Nanobody mutants against a ribonuclease P protein

Target, the ribonuclease P protein component from Actinomycetota: MLGSESRLRRAGEFRDTMRQGVRAGRSCLVMHARKTELPPSRAGFIVSKAVGKAVVRNRVKRQLRHLAAAALPATPFPVDLVVRALPEASSGDLRTEFETALTACLNRLAA

Starting nanobody (VHH): QVQLVESGGGLVQPGGSLRLSCAASGFSLSDYFLSWVRQAPGEGFEWVSSIDSKGKTYDGDSAKGRFTTSRDDAKNTLYLQMSNLQPEDTGVYYCATIPASPSAPGGFSWGQGTQVTVSS

Predicted complex (target, then binder):
Amino acid sequence: MLGSESRLRRAGEFRDTMRQGVRAGRSCLVMHARKTELPPSRAGFIVSKAVGKAVVRNRVKRQLRHLAAAALPATPFPVDLVVRALPEASSGDLRTEFETALTACLNRLAA
Amino acid sequence: QVQLVESGGGLVQPGGSLRLSCAASGFSLSDYFLSWVRQAPGEGFEWVSSIDSKGKTYDGDSAKGRFTTSRDDAKNTLYLQMSNLQPEDTGVYYCATIPASPSAPGGFSWGQGTQVTVSS
């Protein structure tokens, strides 16, 4: 379960992450990540109506929150993530796409 | 396939020291970010420290000045040397891996954890 201190909530935080961070696009999601100065790492999610009906969107959000809950404590430095689900998220391999996108972002941020 | 096993936890008095180990099998640690994460009773996870594939370390606030993270490639093992331990350091300590390159096999992994208890 992704706790409240690990959630991005404010529009400015989403905007800063997307504007200032690195980006990794996959078939079912786009991830933005930026280094921050203080733990904990945090994540925000964008799951629009393009992904599907409410039950589908809620399932995709839940899957992404679960993936983030496992990853955020283990990132090698504090980061803010914004994860945007694409229409393919309803049927795609979210775990592989999340993990490979995060790997790409972290590799670039560590460079 | 991928397995991480933490060890070295135990009961120590305040001011004491412990060395934790995390042995990896089924893959080489060389292409991974390696992290120590802890969980105190009733709390969420707290990032402790990390080391990248080139040996650069990153320390959380709890680790600075007291804990040293290192790796031994010959033994495929991650270490956490803890000194000047205090009761607030009590918790389960996990190692975790995140791929640091696109060629790294597998995905994200967590070990089972090792208990550290600091009590007088």

The site was largely nonpolar: target helix residues A70, A71, P73 and A74, the T75 to P78 loop, and a second helix face from E99 to A110. The nanobody met it with all three CDRs and with framework residues V37, F45, W47 and W110. All structures and binding changes came from a computational model judging predicted interfaces, and none was measured. Numbering is sequential along each chain. Mutations are always in the nanobody, and the parent is the best design at that point.

1. F33->Y, S35->R and Y58->N: predicted affinity came out far behind the parent, the starting nanobody. No reliable pose emerged. In CDR1, F33 had lain against target P76, L106 and A110, and S35 had hydrogen-bonded to the target A74 backbone. A long, charged arginine probably fitted that close approach badly, though it was not tested alone.

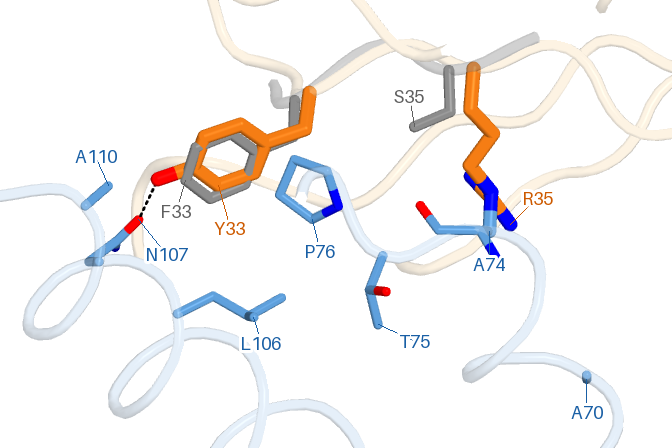
S35->R and F33->Y near target A74, P76 and L106, with old side chains gray, new ones orange and target residues blue. These views use one predicted model apiece and draw its polar contacts as dashes; only those that persist from model to model count as bonds in the text.

2. The modelled effect of S50->R, S101->D and F108->W on binding was a large reduction. The complex could not be placed with confidence. CDR2 S50 had touched target P76, while in CDR3 S101 had grazed target T103 and F108 had covered target A71, E99 and L102. Extra bulk at 50 or 108 may have crowded the interface.

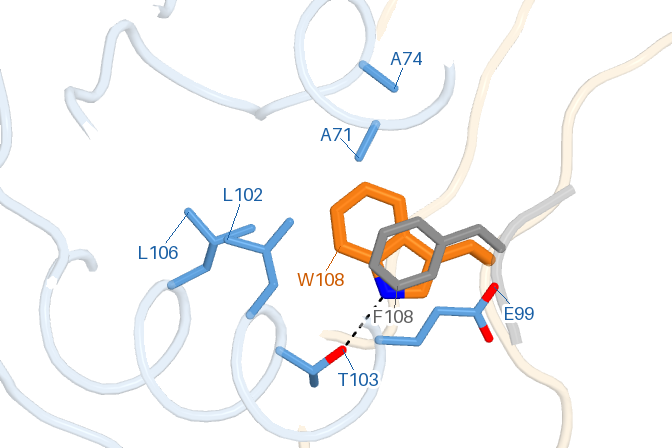
F108->W near target A71, E99 and L102.

3. In silico, I98->F with P99->D sharply lowered affinity. No dependable pose remained. CDR3 I98 had nestled among target A74, T75 and L106, with P99 against target T103. A wider ring and a new charge plausibly suited this mostly nonpolar patch poorly.

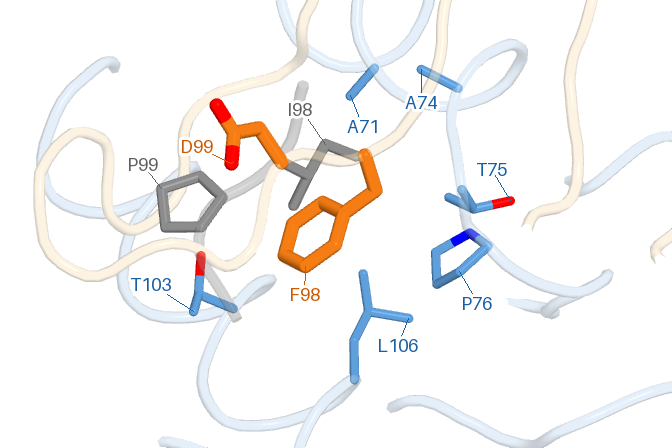
I98->F and P99->D near target A74, T75, T103 and L106.

4. F33->W and G107->A against the target: predicted strongly unfavorable. W33 kept target P76 and L106 and traded target A110 for N107. CDR3 A107, like the glycine, only brushed target E99, and the nanobody A100 backbone gained a hydrogen bond to target N107. These contacts did not explain so large a drop.

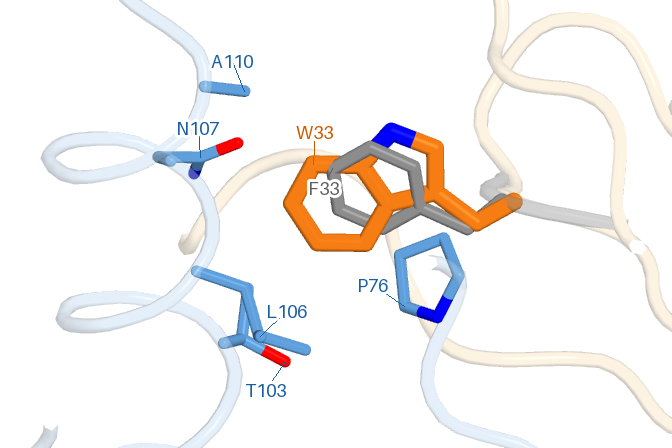
F33->W near target P76, L106, N107 and A110.

5. Flag on P102->V and F108->T: predicted affinity gain. T108 gave up the ring's packing and hydrogen-bonded to target E99 through both side chain and backbone, a hydroxyl being a natural partner for a carboxylate. V102 grazed target T103. Nanobody I98 reached target L102, and the P99 and A100 backbones bonded to target T103 and N107, respectively. CDR3 seemed to sit closer to the helix, though neither mutation was isolated. Both were carried forward as the new parent.

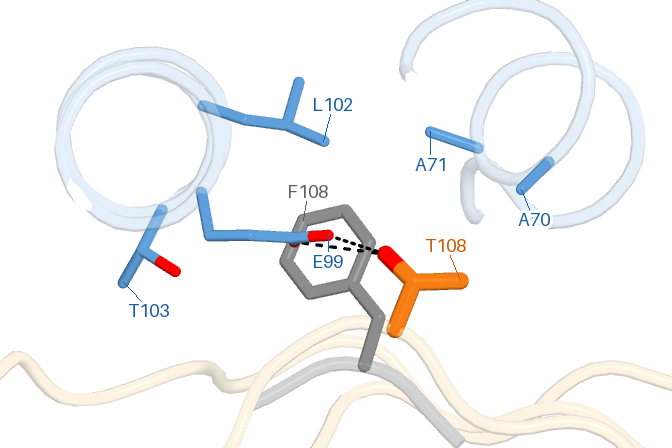
F108->T near target A71, E99 and L102.

6. With D52->F, S103->D and A104->I, computed affinity came out about even with the parent. CDR2 D52 had made no lasting contact, whereas F52 met target P76, F77 and A110. CDR3 positions 103 and 104 stayed off the target. Nanobody W47 bonded to the target T75 backbone and Y58 to target K35, but Y58 left target P76, and T108 swapped its target E99 bonds for contact with target A71. Gains and losses may have cancelled, and the parent was kept.

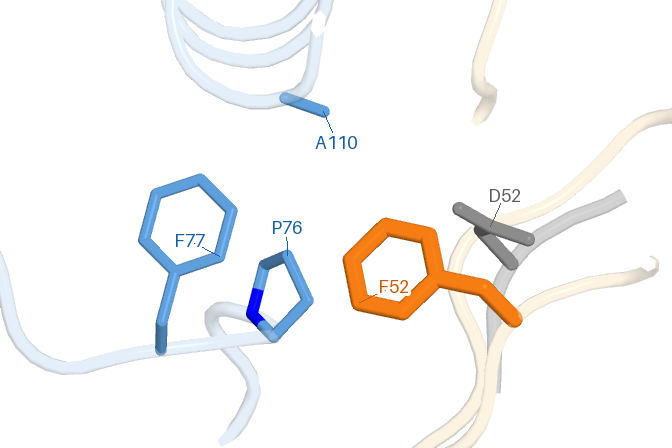
D52->F near target P76, F77 and A110.

7. The predicted effect of P99->F and A100->S was a steep reduction in binding. Both positions kept their backbone bonds to target T103 and N107. However, nanobody I98 lost target L102, and T108 lost its bonds to target E99. The rigid proline may have been holding CDR3 in shape for its neighbors.

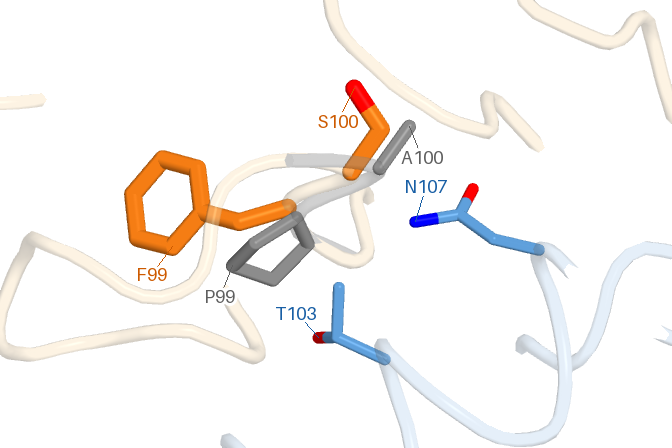
A100->S and P99->F near target T103 and N107.

8. In the model, F33->L, S35->I and Y58->H greatly lowered affinity. The mutant had no trustworthy pose. Isoleucine lacked the hydroxyl that S35 had offered the target A74 backbone, and smaller side chains replaced F33 and Y58, which had both lain against target P76. Any of these could have contributed.

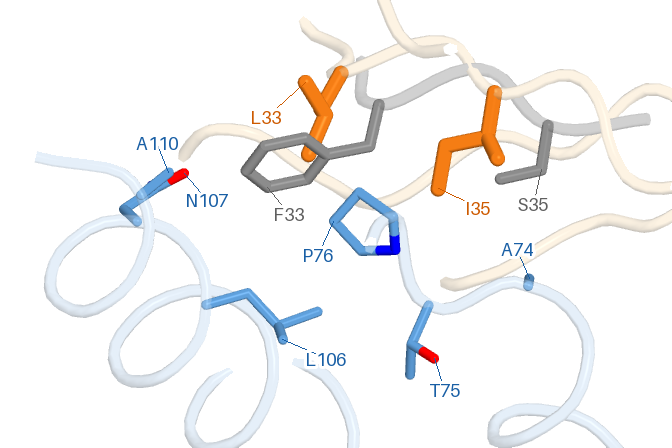
S35->I and F33->L near target A74, P76 and L106.

9. D52->F, S53->G and Y58->Q against the target: predicted favorable. F52 put a nonpolar ring on target P76, F77 and A110, where the aspartate had contributed no steady contact. Q58 kept target F77 but left P76, position 53 remained out of contact, and nanobody W47 bonded to the target T75 backbone. Unlike in mutant 6, T108 kept its target E99 bonds. The slimmer Q58 or flexible G53 may have helped accommodate the ring. All three CDR2 mutations passed into the new parent.

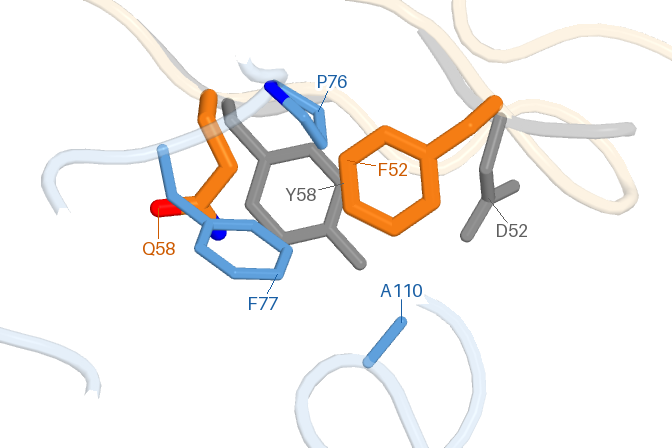
Y58->Q and D52->F near target P76, F77 and A110.

10. Flag on S35->G, F52->R and T108->S: large predicted affinity loss. No convincing pose was found. Glycine removed the hydroxyl facing target A74, and arginine brought charge to the nonpolar patch at target P76 and F77. S108 retained a hydroxyl, but its own effect could not be separated.

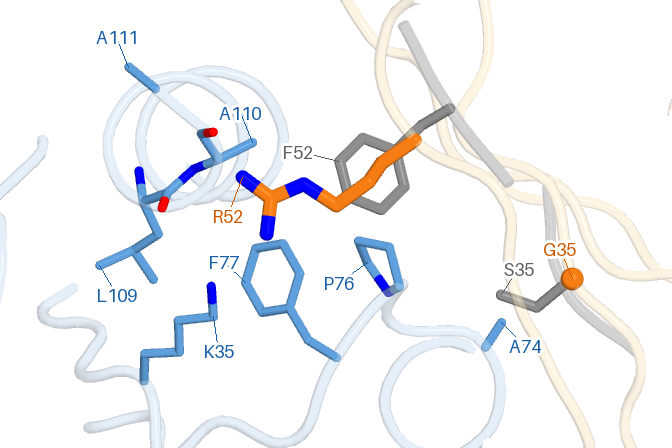
F52->R and S35->G, laid onto the parent's pose, near target A74, P76, F77 and A110.

11. The mutant with F33->L, S50->R and I98->F fell far behind the parent in predicted affinity. Its placement was uncertain. In the parent, S50 had bonded to the target P76 backbone, I98 had fitted among target A74, T75, L102 and L106, and F33 had bridged the target's loop and second helix. All three mutations probably disturbed a close fit.

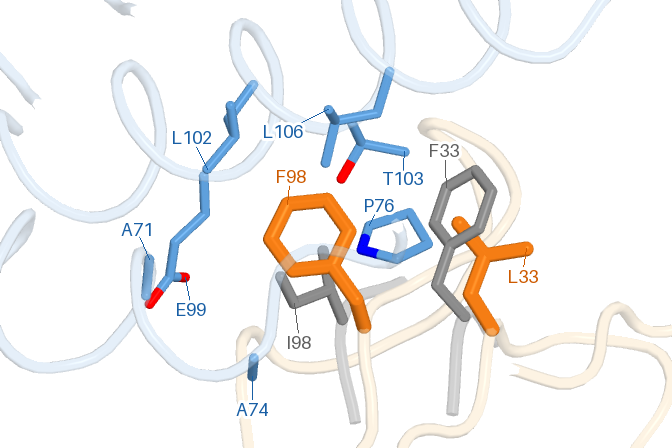
I98->F and F33->L near target A74, P76, L102 and L106.

12. The computed effect of F52->V and I98->E was a major reduction in binding. The model settled on no firm pose. Valine offered less surface to target P76, F77 and A110. Glutamate put a charge beside target L102 and L106, where shedding its water would probably be costly.

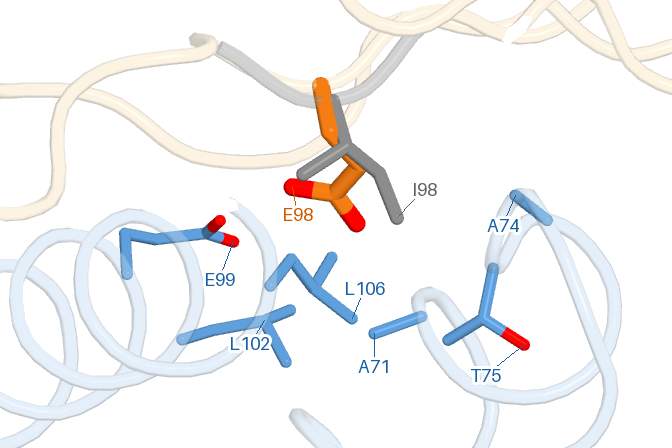
I98->E, laid onto the parent's pose, near target A74, L102 and L106.

13. In silico, Q58->M, P99->Y and G107->H lowered affinity substantially. Each kept its predecessor's contact: M58 with target F77, the Y99 backbone with target T103, and H107 faintly with target E99. The losses lay elsewhere, in nanobody W47's bond to target T75, I98's contact with target L102 and T108's side-chain bond to target E99. The CDR3 losses echoed mutant 7, again suggesting a shaping role for the proline.

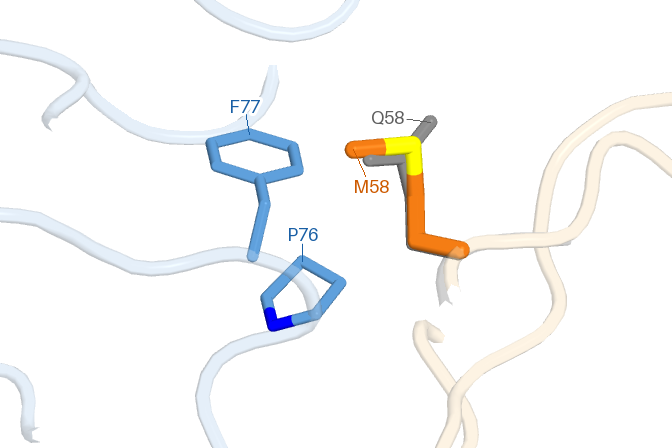
Q58->M near target P76 and F77.

14. S50->T, F52->Y and T108->N against the target: predicted highly unfavorable. T50 still touched target P76 but lost the bond to its backbone. Y52 no longer reached target A110, and N108 rested against target E99 without bonding. Nanobody V37 gained target A74, while F33 lost target N107. Even these modest swaps seemed to upset the hydrogen-bond geometry.

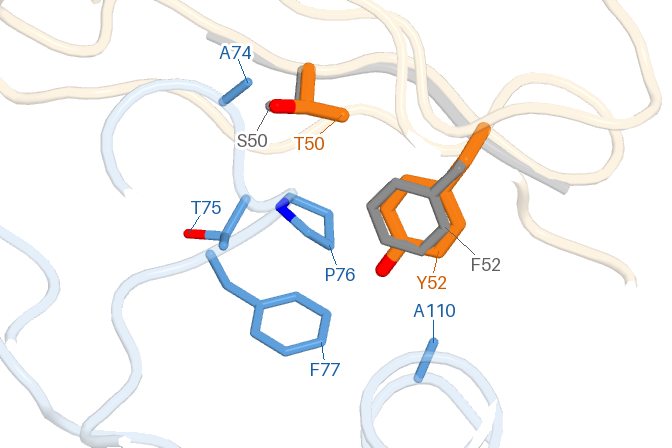
F52->Y and S50->T near target P76, F77 and A110.

15. Flag on F33->L, S35->R and T108->Y: severe predicted affinity loss. No credible pose resulted. Both CDR1 mutations had appeared in earlier losing mutants. Tyrosine carried its hydroxyl much farther out than T108, probably too far to reproduce the bond to target E99.

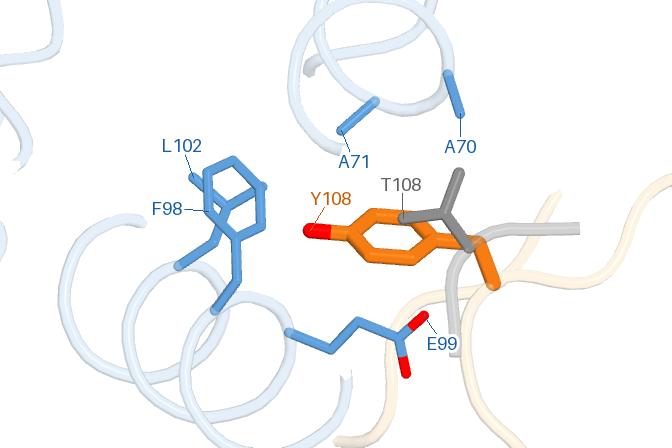
T108->Y near target A71, E99 and L102.

16. With S50->W, Q58->M and P99->L, modelled affinity came out far below the parent's. The binding mode was unresolved. Tryptophan was probably too large for the space S50 had occupied against target P76. Methionine replaced the glutamine beside target F77, and leucine removed the proline constraint next to target T103.

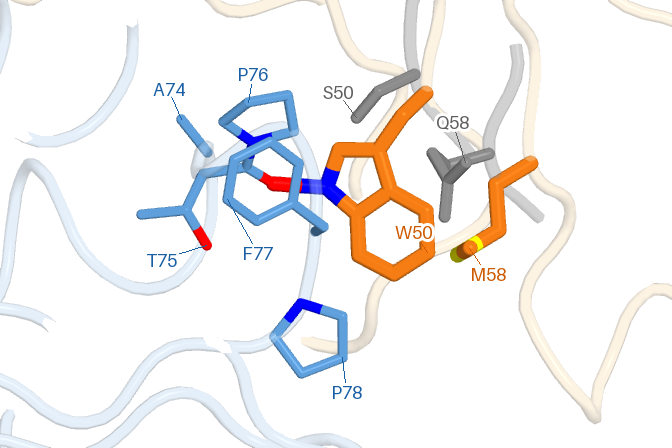
S50->W and Q58->M near target P76 and F77.

17. The predicted effect of S28->T, S103->D and A104->T on binding was about neutral. None of these positions, in CDR1 and CDR3, held a steady target contact before or after, which probably explained the tolerance. Nanobody V102 gained contact with target A104, and F33 lost target N107. The parent was retained.

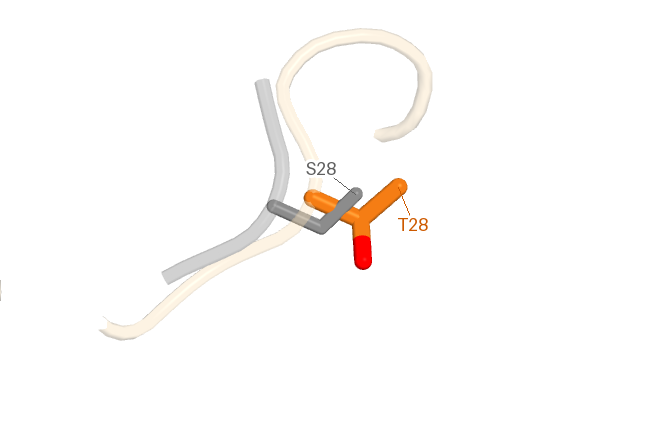
S28->T, with no target residue close enough to be drawn.

18. In the model, Q58->F, I98->W and P99->Y cut affinity heavily. No pose could be trusted. Large rings replaced compact side chains facing target F77, L106 and T103, respectively. Position 98 seemed to need the shape of isoleucine as well as its nonpolar character.

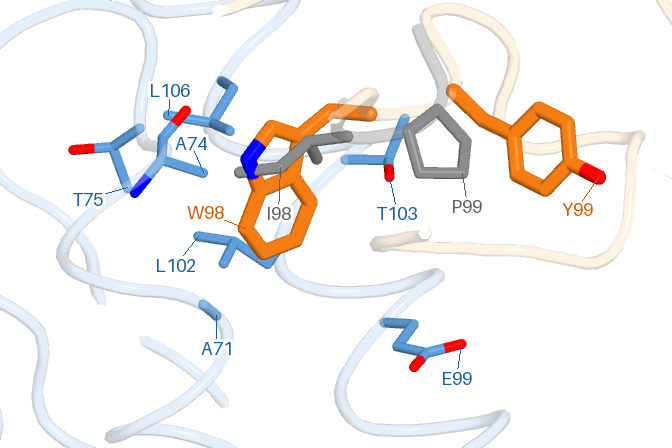
I98->W and P99->Y near target A74, L102, T103 and L106.

19. F33->L, P99->V and T108->L against the target: predicted very unfavorable. The pose was again unreliable. Together they removed the ring on target P76 and L106, the proline beside target T103 and the hydroxyl bonded to target E99. Nonpolar replacements apparently did not supply what was lost.

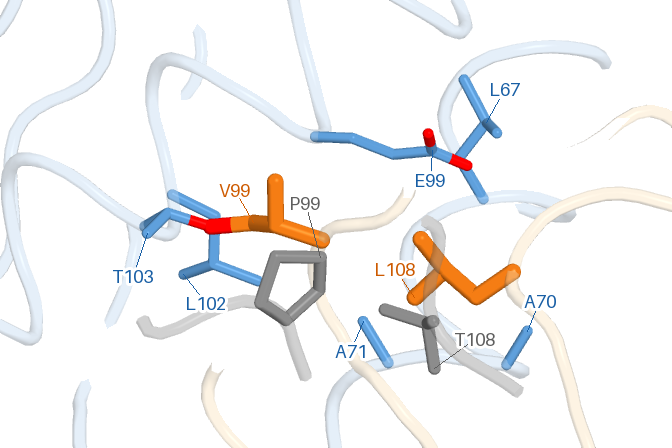
T108->L and P99->V near target E99, L102 and T103.

The best design overall was mutant 9, carrying D52->F, S53->G, Y58->Q, P102->V and F108->T. It was predicted to bind far better than the starting nanobody, with a confidently modelled interface.

Final sequence: QVQLVESGGGLVQPGGSLRLSCAASGFSLSDYFLSWVRQAPGEGFEWVSSIFGKGKTQDGDSAKGRFTTSRDDAKNTLYLQMSNLQPEDTGVYYCATIPASVSAPGGTSWGQGTQVTVSS

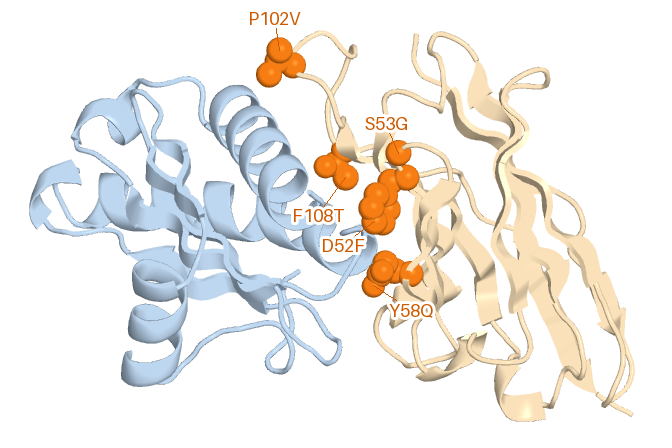
The final complex, with the target pale blue, the nanobody pale orange and side chains that differ from the start as orange spheres.

The predictions favored a close-fitting nonpolar surface edged with short hydrogen-bonding side chains, though mutations always came in groups and single-position preferences remained inferences. Nanobody F33 and F52 covered target P76 and A110, Q58 met target F77, and I98 filled the space by target A74, L102 and L106. The unmutated framework residues V37, F45 and W110 lay against target P73, with W47 on the adjoining loop.

The favored polar contacts were small serines at nanobody 35 and 50 for the target A74 and P76 backbones, and threonine at 108 for target E99. Proline at 99 appeared to support the CDR3 fit along target T103 and N107. Nanobody positions 28, 103 and 104 tolerated the changes tried. The predictions argued against bulk or charge at 35, 50 and 98, against replacing P99 or T108, and against exchanging the phenylalanines at 33 and 52, even for similar rings.